The target is a LysM domain containing protein from Pyrenophora tritici-repentis.

Target sequence: MRTTAVLLLATLLSVTEAARRQCAPTKGRPNYGYYPLKAADNIEAVKLDFCAVGTNNIARLNPRLKYPFKAGDYLVVPCKPAKRDCRGGANGIGSYHIVEGDELNPIARDFCTTAERLVQMNPEKIKNKDFIPADVTINVPCAFH

Starting minibinder: QVPEFDLTDPEDINEFLMAFFDVLDDLYAEELESGEIDEDDLHKILQKMFDEDPEAMLEQYKEWAKRKQ

In silico complex, binder last:
Amino acid sequence: MRTTAVLLLATLLSVTEAARRQCAPTKGRPNYGYYPLKAADNIEAVKLDFCAVGTNNIARLNPRLKYPFKAGDYLVVPCKPAKRDCRGGANGIGSYHIVEGDELNPIARDFCTTAERLVQMNPEKIKNKDFIPADVTINVPCAFH
Amino acid sequence: QVPEFDLTDPEDINEFLMAFFDVLDDLYAEELESGEIDEDDLHKILQKMFDEDPEAMLEQYKEWAKRKQ
């Protein structure tokens, strides 16, 4: 009874905290880490959240895990700590608020895209990849949640 | 310089399987390019091959590696 009530409250709070997934970095394999797959995870969102494309696809990084991957599996993923988050929106597009000191390439890397793509998505607010205004909200890929 | 893998060592097995994707990339190049198969399909193929005959996979890898030299 007591644990069920606590779990229900925690899951409601988790829905309102749409943060990027966290990974545990590994020693000996820089740029990779482990992510424990959750029951509520959509595997395609997990792949997008960790920029797991091409040869860094989760399927290639986890050759010994049985397909399909299941809740409780520890997935090897590309692992960059402290990634910027976005507010979700329609069609896998969300928003990011640019702060002082941001540069477009680091923003693009956090959202698993390119500076050129971000310029294409934001033609009114970003004139070129080398100069971005601070204190502006831009469209970013945000199919993580 | 063909890497040697000890298939009784779990870390070597993992490294071998990751390396074997290069063999599968060559074997299924056209299907991957066309989208007929995807990375999850390659993973299933890899798993099936390893479950059926890991020593045959190792031989296949060695032959592939010699052709690439």

All structures and binding effects described here are computed predictions, and none has been measured.

## Candidate 1: L17W and Q47Y

Predicted binding verdict for L17W and Q47Y in the binder: much worse than the starting design. Originally, L17 in helix 1 rests against target P63, and Q47 in helix 2 hydrogen-bonds to that proline's backbone. The variant cannot be placed reliably, perhaps because two large rings crowd the same spot. The starting design remains the best so far.

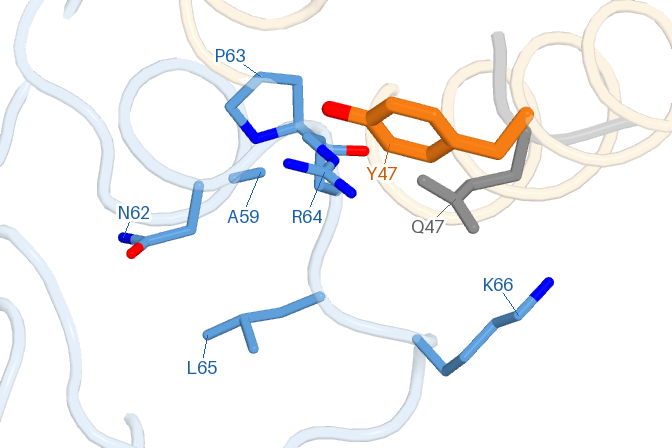
Q47Y overlaid on the earlier pose near target P63 and L65, with the old side chain gray, the new one orange and target residues blue. In every panel, a dashed line is a polar contact in that particular model; the text goes by what most predictions agree on, which may be fewer bonds.

## Candidate 2: F21Y and K44E

With F21Y and K44E installed, the design is predicted to be an inferior binder. Y21 in helix 1 still lies against target R60, E44 in helix 2 still meets target Y67, and binder D40 gains a hydrogen bond to Y67. These contacts do not explain the decline. Neither replacement is kept.

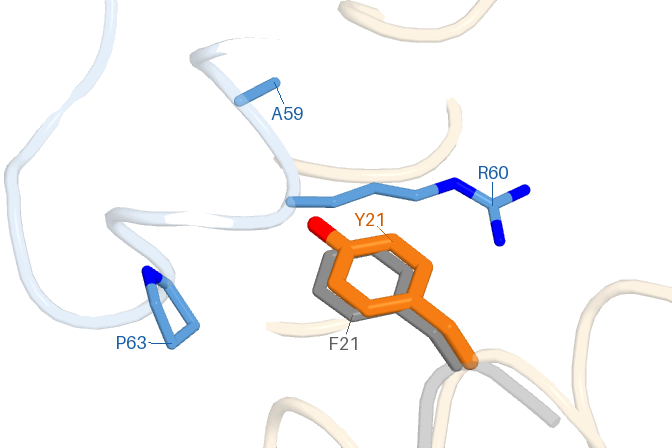
F21Y beside target A59, R60 and P63.

## Candidate 3: D25K and Q47F

The computed effect of D25K and Q47F on binding is strongly detrimental. Binder D25, in helix 1, forms a salt bridge with target R60, which lysine would tend to repel. Phenylalanine cannot make Q47's side-chain hydrogen bond. Either change could account for the lack of a dependable pose, and both are dropped.

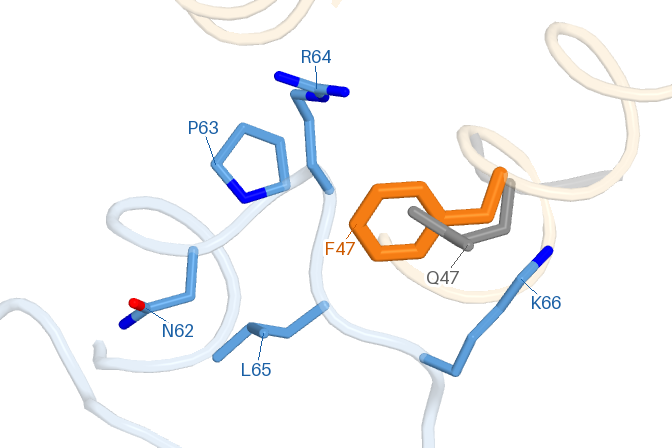
Q47F overlaid on the earlier pose near target P63, R64 and L65.

## Candidate 4: P10V and L42I

In the model, the P10V and L42I variant seems to bind far less strongly than the best design so far. The backbone of P10, in helix 1, hydrogen-bonds to target R64, whereas V10 only grazes it. In helix 2, L42's faint contact with target R60 disappears. Binder F21 gains contact with target P63, and binder D40 a hydrogen bond to target Y67, evidently without compensating. The pair is discarded.

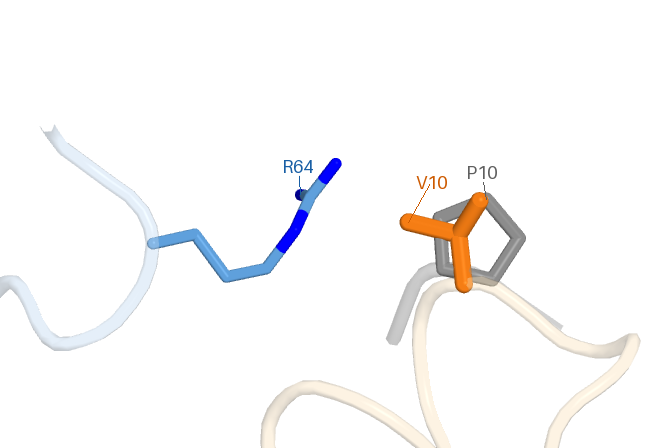
P10V beside target R64.

## Candidate 5: E39Y and H43Y

Once E39Y and H43Y are in the sequence, predicted affinity is much lower. Both sit in helix 2. E39 contacts target N57 and forms a salt bridge with R60. H43 nestles against target A59, Y67 and F69 and hydrogen-bonds to the backbone of N62 and L65. Tyrosines remove the charge and add bulk, and no convincing complex emerges. Neither is retained.

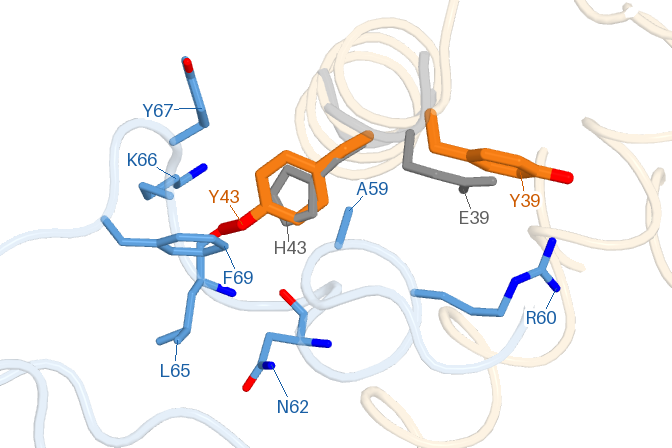
H43Y and E39Y among target A59, R60, L65, Y67 and F69.

## Candidate 6: F21L and Q47R

The model suggests that F21L and Q47R leave affinity far lower than before, with the pose unresolved. Leucine lacks the flat face that F21 offers target R60. Arginine can donate hydrogen bonds, but may be too long to reach the target P63 backbone as Q47 does. Both are set aside.

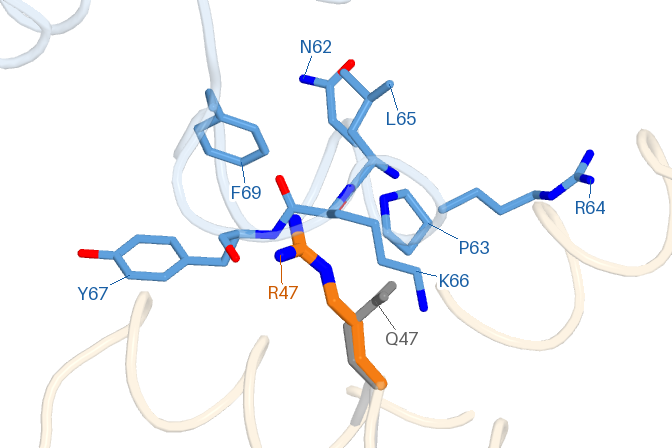
Q47R overlaid on the earlier pose near target P63, L65 and K66.

## Candidate 7: N14G and F21M

Predicted verdict for N14G and F21M: binding is greatly weakened. Glycine removes the side chain that N14 lays against target R64 and may loosen helix 1. Methionine trades F21's rigid ring for a flexible chain beside target R60. The binding geometry becomes uncertain, and the starting design stays.

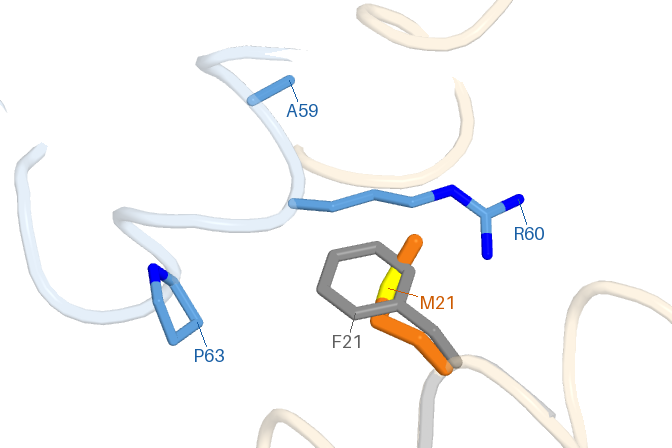
F21M overlaid on the earlier pose near target A59, R60 and P63.

## Candidate 8: I13R and D25Y

With I13R and D25Y installed, the binder is expected to be far inferior. I13, in helix 1, only brushes target R64, and arginine would bring a like charge nearby. Tyrosine cannot maintain D25's salt bridge to target R60. No trustworthy pose distinguishes these explanations, and neither replacement is adopted.

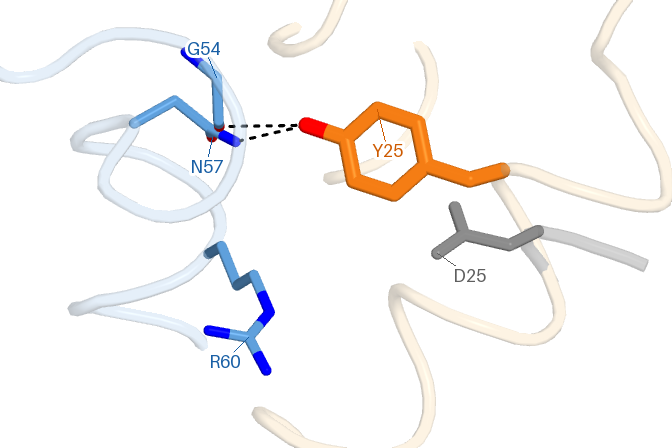
D25Y near target G54, N57 and R60.

## Candidate 9: L17K and F21L

The predicted effect of L17K and F21L is highly unfavorable. Lysine puts a charge where L17 covers the nonpolar ring of target P63, and leucine removes the aromatic surface next to target R60. The model cannot settle on a complex, plausibly because neighboring helix 1 contacts suffer together. Both are rejected.

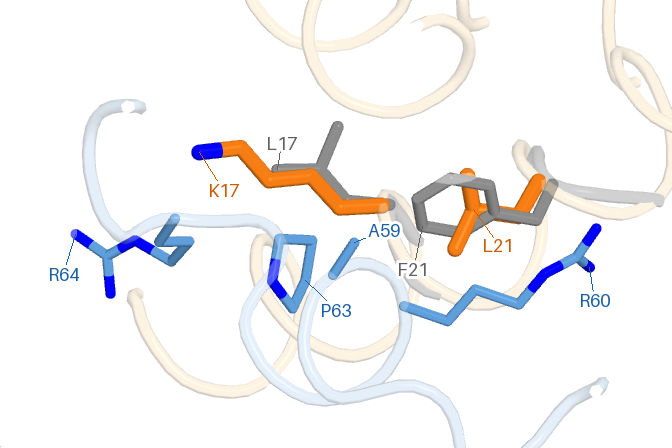
L17K and F21L overlaid on the earlier pose near target R60, P63 and R64.

## Candidate 10: E39D and D40N

The E39D and D40N variant appears, by computation, to bind more strongly than the best design so far. The shorter D39 keeps its contacts with target N57 and R60, including the salt bridge. D40, in helix 2, has a salt bridge to target K47 but also sits near the negative target E44. Neutral N40 gives up both interactions and hydrogen-bonds to target Y67 while still resting on it.

Elsewhere, binder M18 reaches target L61, and binder Q47 adds a hydrogen bond to the target L65 backbone. Relief of charge repulsion may help, though neither replacement is tested alone. Both are carried forward in the new best design so far.

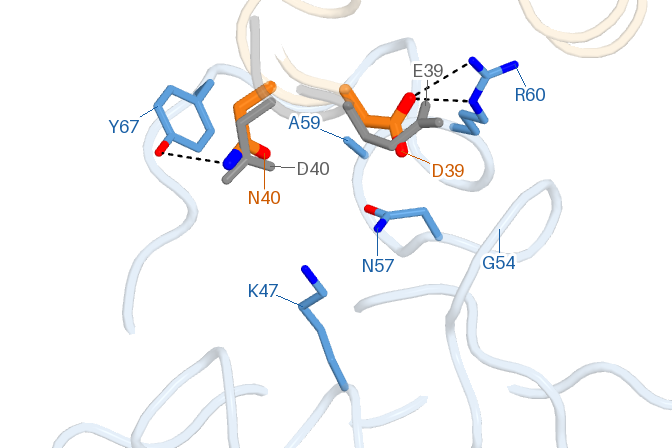
E39D and D40N near target K47, N57, R60 and Y67.

## Candidate 11: F21Q and K44F

Once F21Q and K44F are added, expected affinity is much lower. Q21 still touches target R60 and hydrogen-bonds to its backbone, but F44 loses K44's contact with target Y67. Binder H43 shifts a backbone hydrogen bond from target N62 to A59. The new polar contact probably cannot offset the lost ring at 21 and lost packing at 44. Neither is kept.

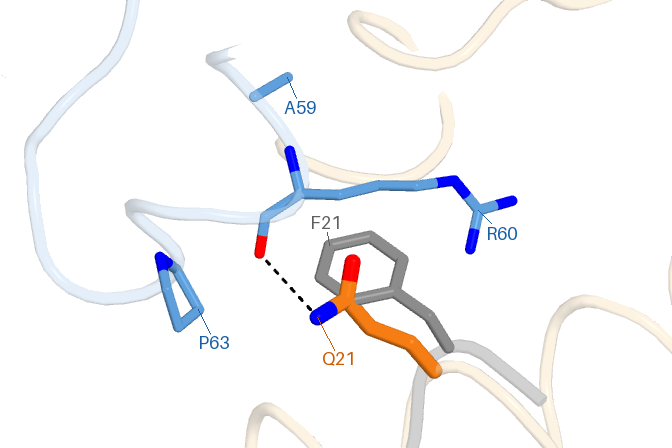
F21Q beside target A59, R60 and P63.

## Candidate 12: D25F and L42F

The model suggests that D25F and L42F leave affinity far below its previous level. F25 cannot form D25's salt bridge with target R60, and F42 adds bulk where leucine just skims that arginine. No reliable arrangement is found, and the pair is dropped.

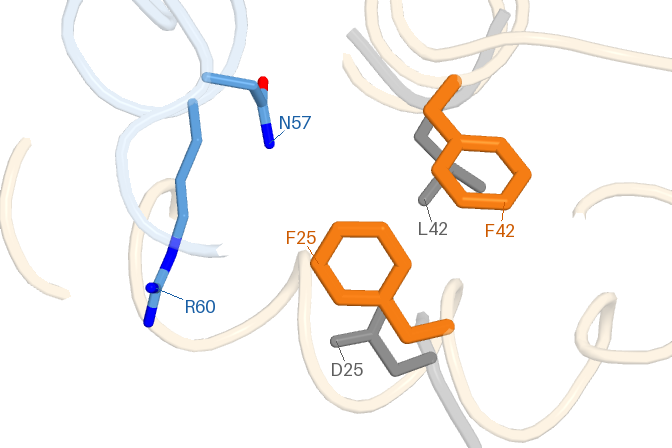
D25F and L42F near target N57 and R60.

## Candidate 13: L17E and K44P

Computed verdict for L17E and K44P: binding is much worse, with no credible pose. Glutamate is a poor chemical match for target P63, which L17 covers. Proline may distort helix 2 where K44 meets target Y67. Neither goes forward.

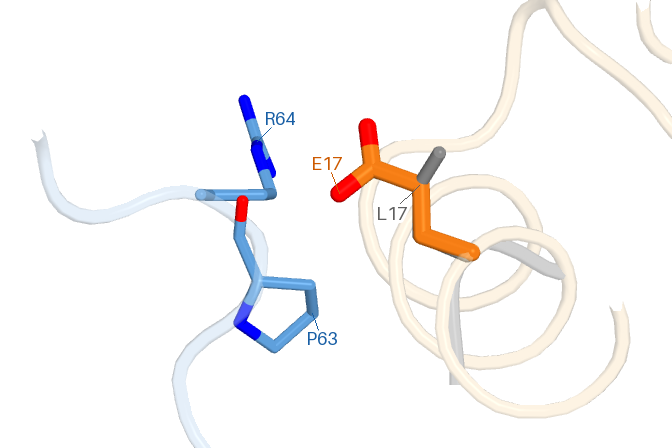
L17E overlaid on the earlier pose near target P63 and R64.

## Candidate 14: M18Q and L42R

With M18Q and L42R installed, the design is modelled as a far poorer binder. M18, in helix 1, covers target L61 and P63, a nonpolar surface that probably suits glutamine less well. R42 would put positive charge near target R60. The complex is poorly defined, and both are discarded.

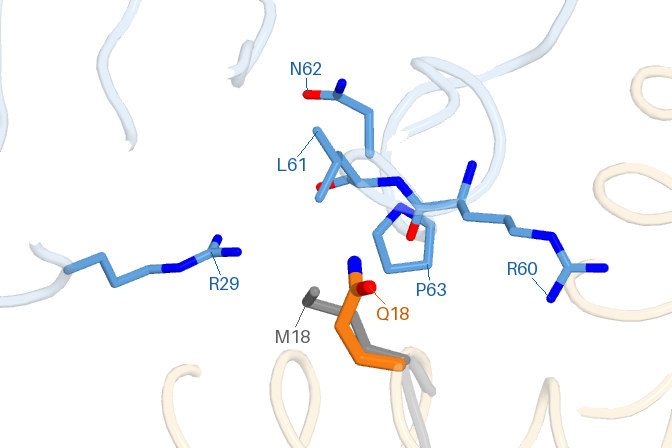
M18Q overlaid on the earlier pose near target R60, L61 and P63.

## Candidate 15: M18P and L46H

The modelled effect of M18P and L46H is severely detrimental. M18 and L46 contact target P63 from helices 1 and 2, respectively. Proline may kink the first helix, while histidine makes the second contact more polar. Placement on the target is uncertain, and neither is retained.

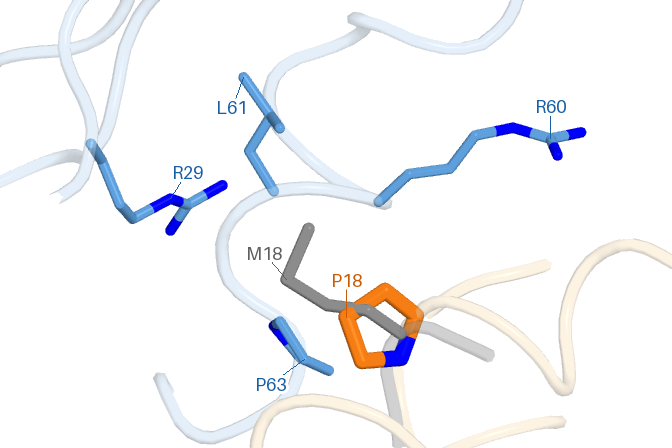
M18P near target R29, R60, L61 and P63.

## Candidate 16: D39Y and H43L

It seems from the prediction that the D39Y and H43L variant binds far more weakly than the best design so far. Y39 touches target N57 but loses the R60 salt bridge. L43 keeps H43's packing against target A59, P63 and F69, but cannot make its hydrogen bonds to the N62 and L65 backbone.

Binder M18 also leaves target L61. Binder L17 and F21 gain contacts with target R64 and A59, and binder D22 pairs with target R60, yet these apparently cannot replace the lost polar anchors. The pair is rejected.

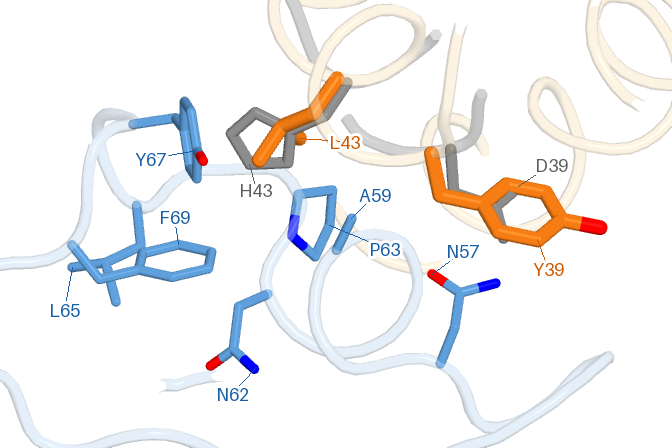
H43L and D39Y among target N57, A59, P63 and F69.

## Candidate 17: D25H and Q47M

Once D25H and Q47M are in place, computed affinity is far lower. Histidine lacks D25's negative charge for target R60, and methionine cannot reproduce Q47's hydrogen bonds to the target P63 and L65 backbone. The model finds no secure pose, and both are set aside.

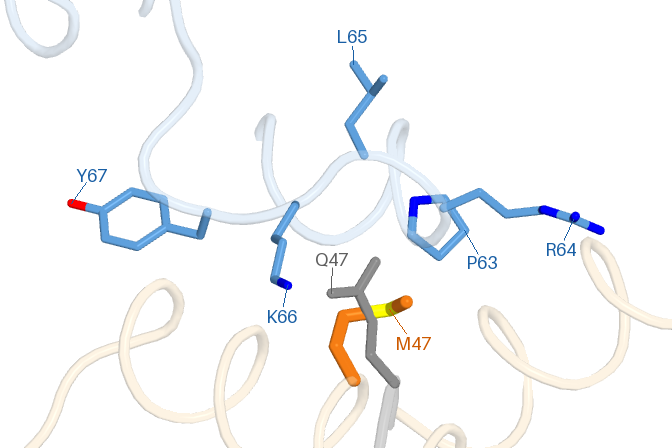
Q47M near target P63, R64 and L65.

## Candidate 18: N14I and K44V

The model suggests that N14I and K44V leave affinity higher than before. Where N14 rests on target R64, I14 only brushes R29, P63 and R64, but binder I13 and L17 now pack against R64. V44 keeps contact with target Y67. Binder P10 loses its backbone hydrogen bond to target R64, and binder H43 exchanges target N62 for A59 as a backbone partner.

Better nonpolar packing along R64 may explain the gain, although the replacements cannot be credited separately. Both join the best design so far.

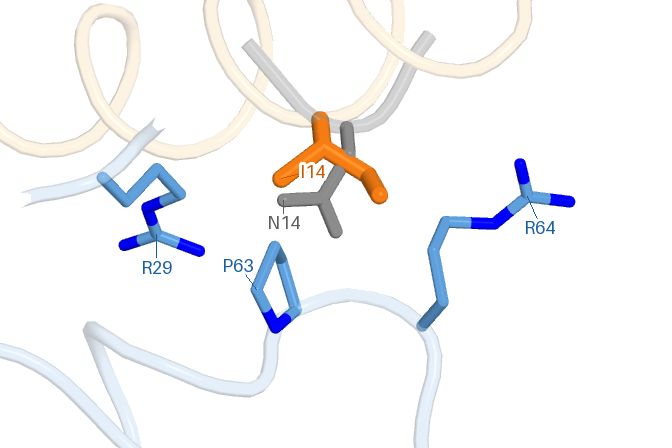
N14I beside target R29, P63 and R64.

## Candidate 19: D25R and F50I

Predicted verdict for D25R and F50I: binding is sharply worse, and the pose is unreliable. R25 swaps a salt bridge with target R60 for a likely repulsion. F50, in helix 2, has no consistent target contact, though replacing it could disturb the binder's own packing. Neither is kept.

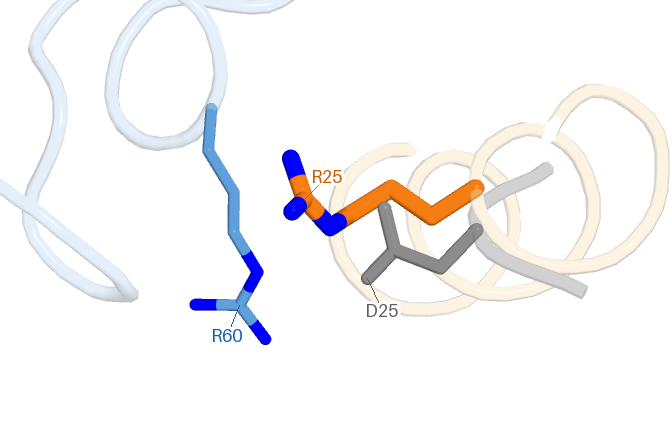
D25R beside target R60.

## What the target favors

The overall best is candidate 18, carrying N14I, E39D, D40N and K44V. It has a confidently modelled interface and is predicted to bind far better than the starting design.

Final sequence: QVPEFDLTDPEDIIEFLMAFFDVLDDLYAEELESGEIDDNDLHVILQKMFDEDPEAMLEQYKEWAKRKQ

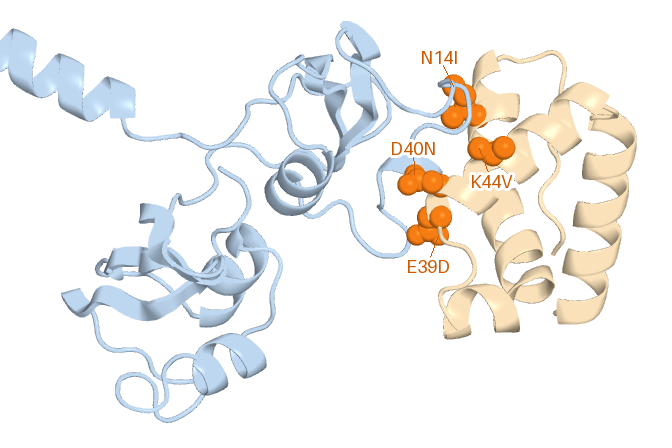
The whole final complex, with the target pale blue, the binder pale orange and side chains that differ from the start as orange spheres.

The predictions favor two binder helices gripping the target's short A59–L61 helix and the loops beside it. Around target R60, they favor acidic side chains at binder positions 25 and 39, with phenylalanine at 21. Target L61, P63 and the stalk of R64 suit a nonpolar surface made of binder I13, L17, M18 and L46.

The target's exposed backbone suits hydrogen-bonding side chains: binder H43 reaches A59 and L65, and binder Q47 reaches P63 and L65. Beside target Y67, the favored design places neutral N40 and compact V44.

Because every candidate pairs replacements, these preferences remain inferences. The predictions argue against removing the acids or adding positive charge near target R60, putting charges at binder position 17, introducing proline within the helices, and trading binder H43 or Q47 for bulkier or nonpolar side chains.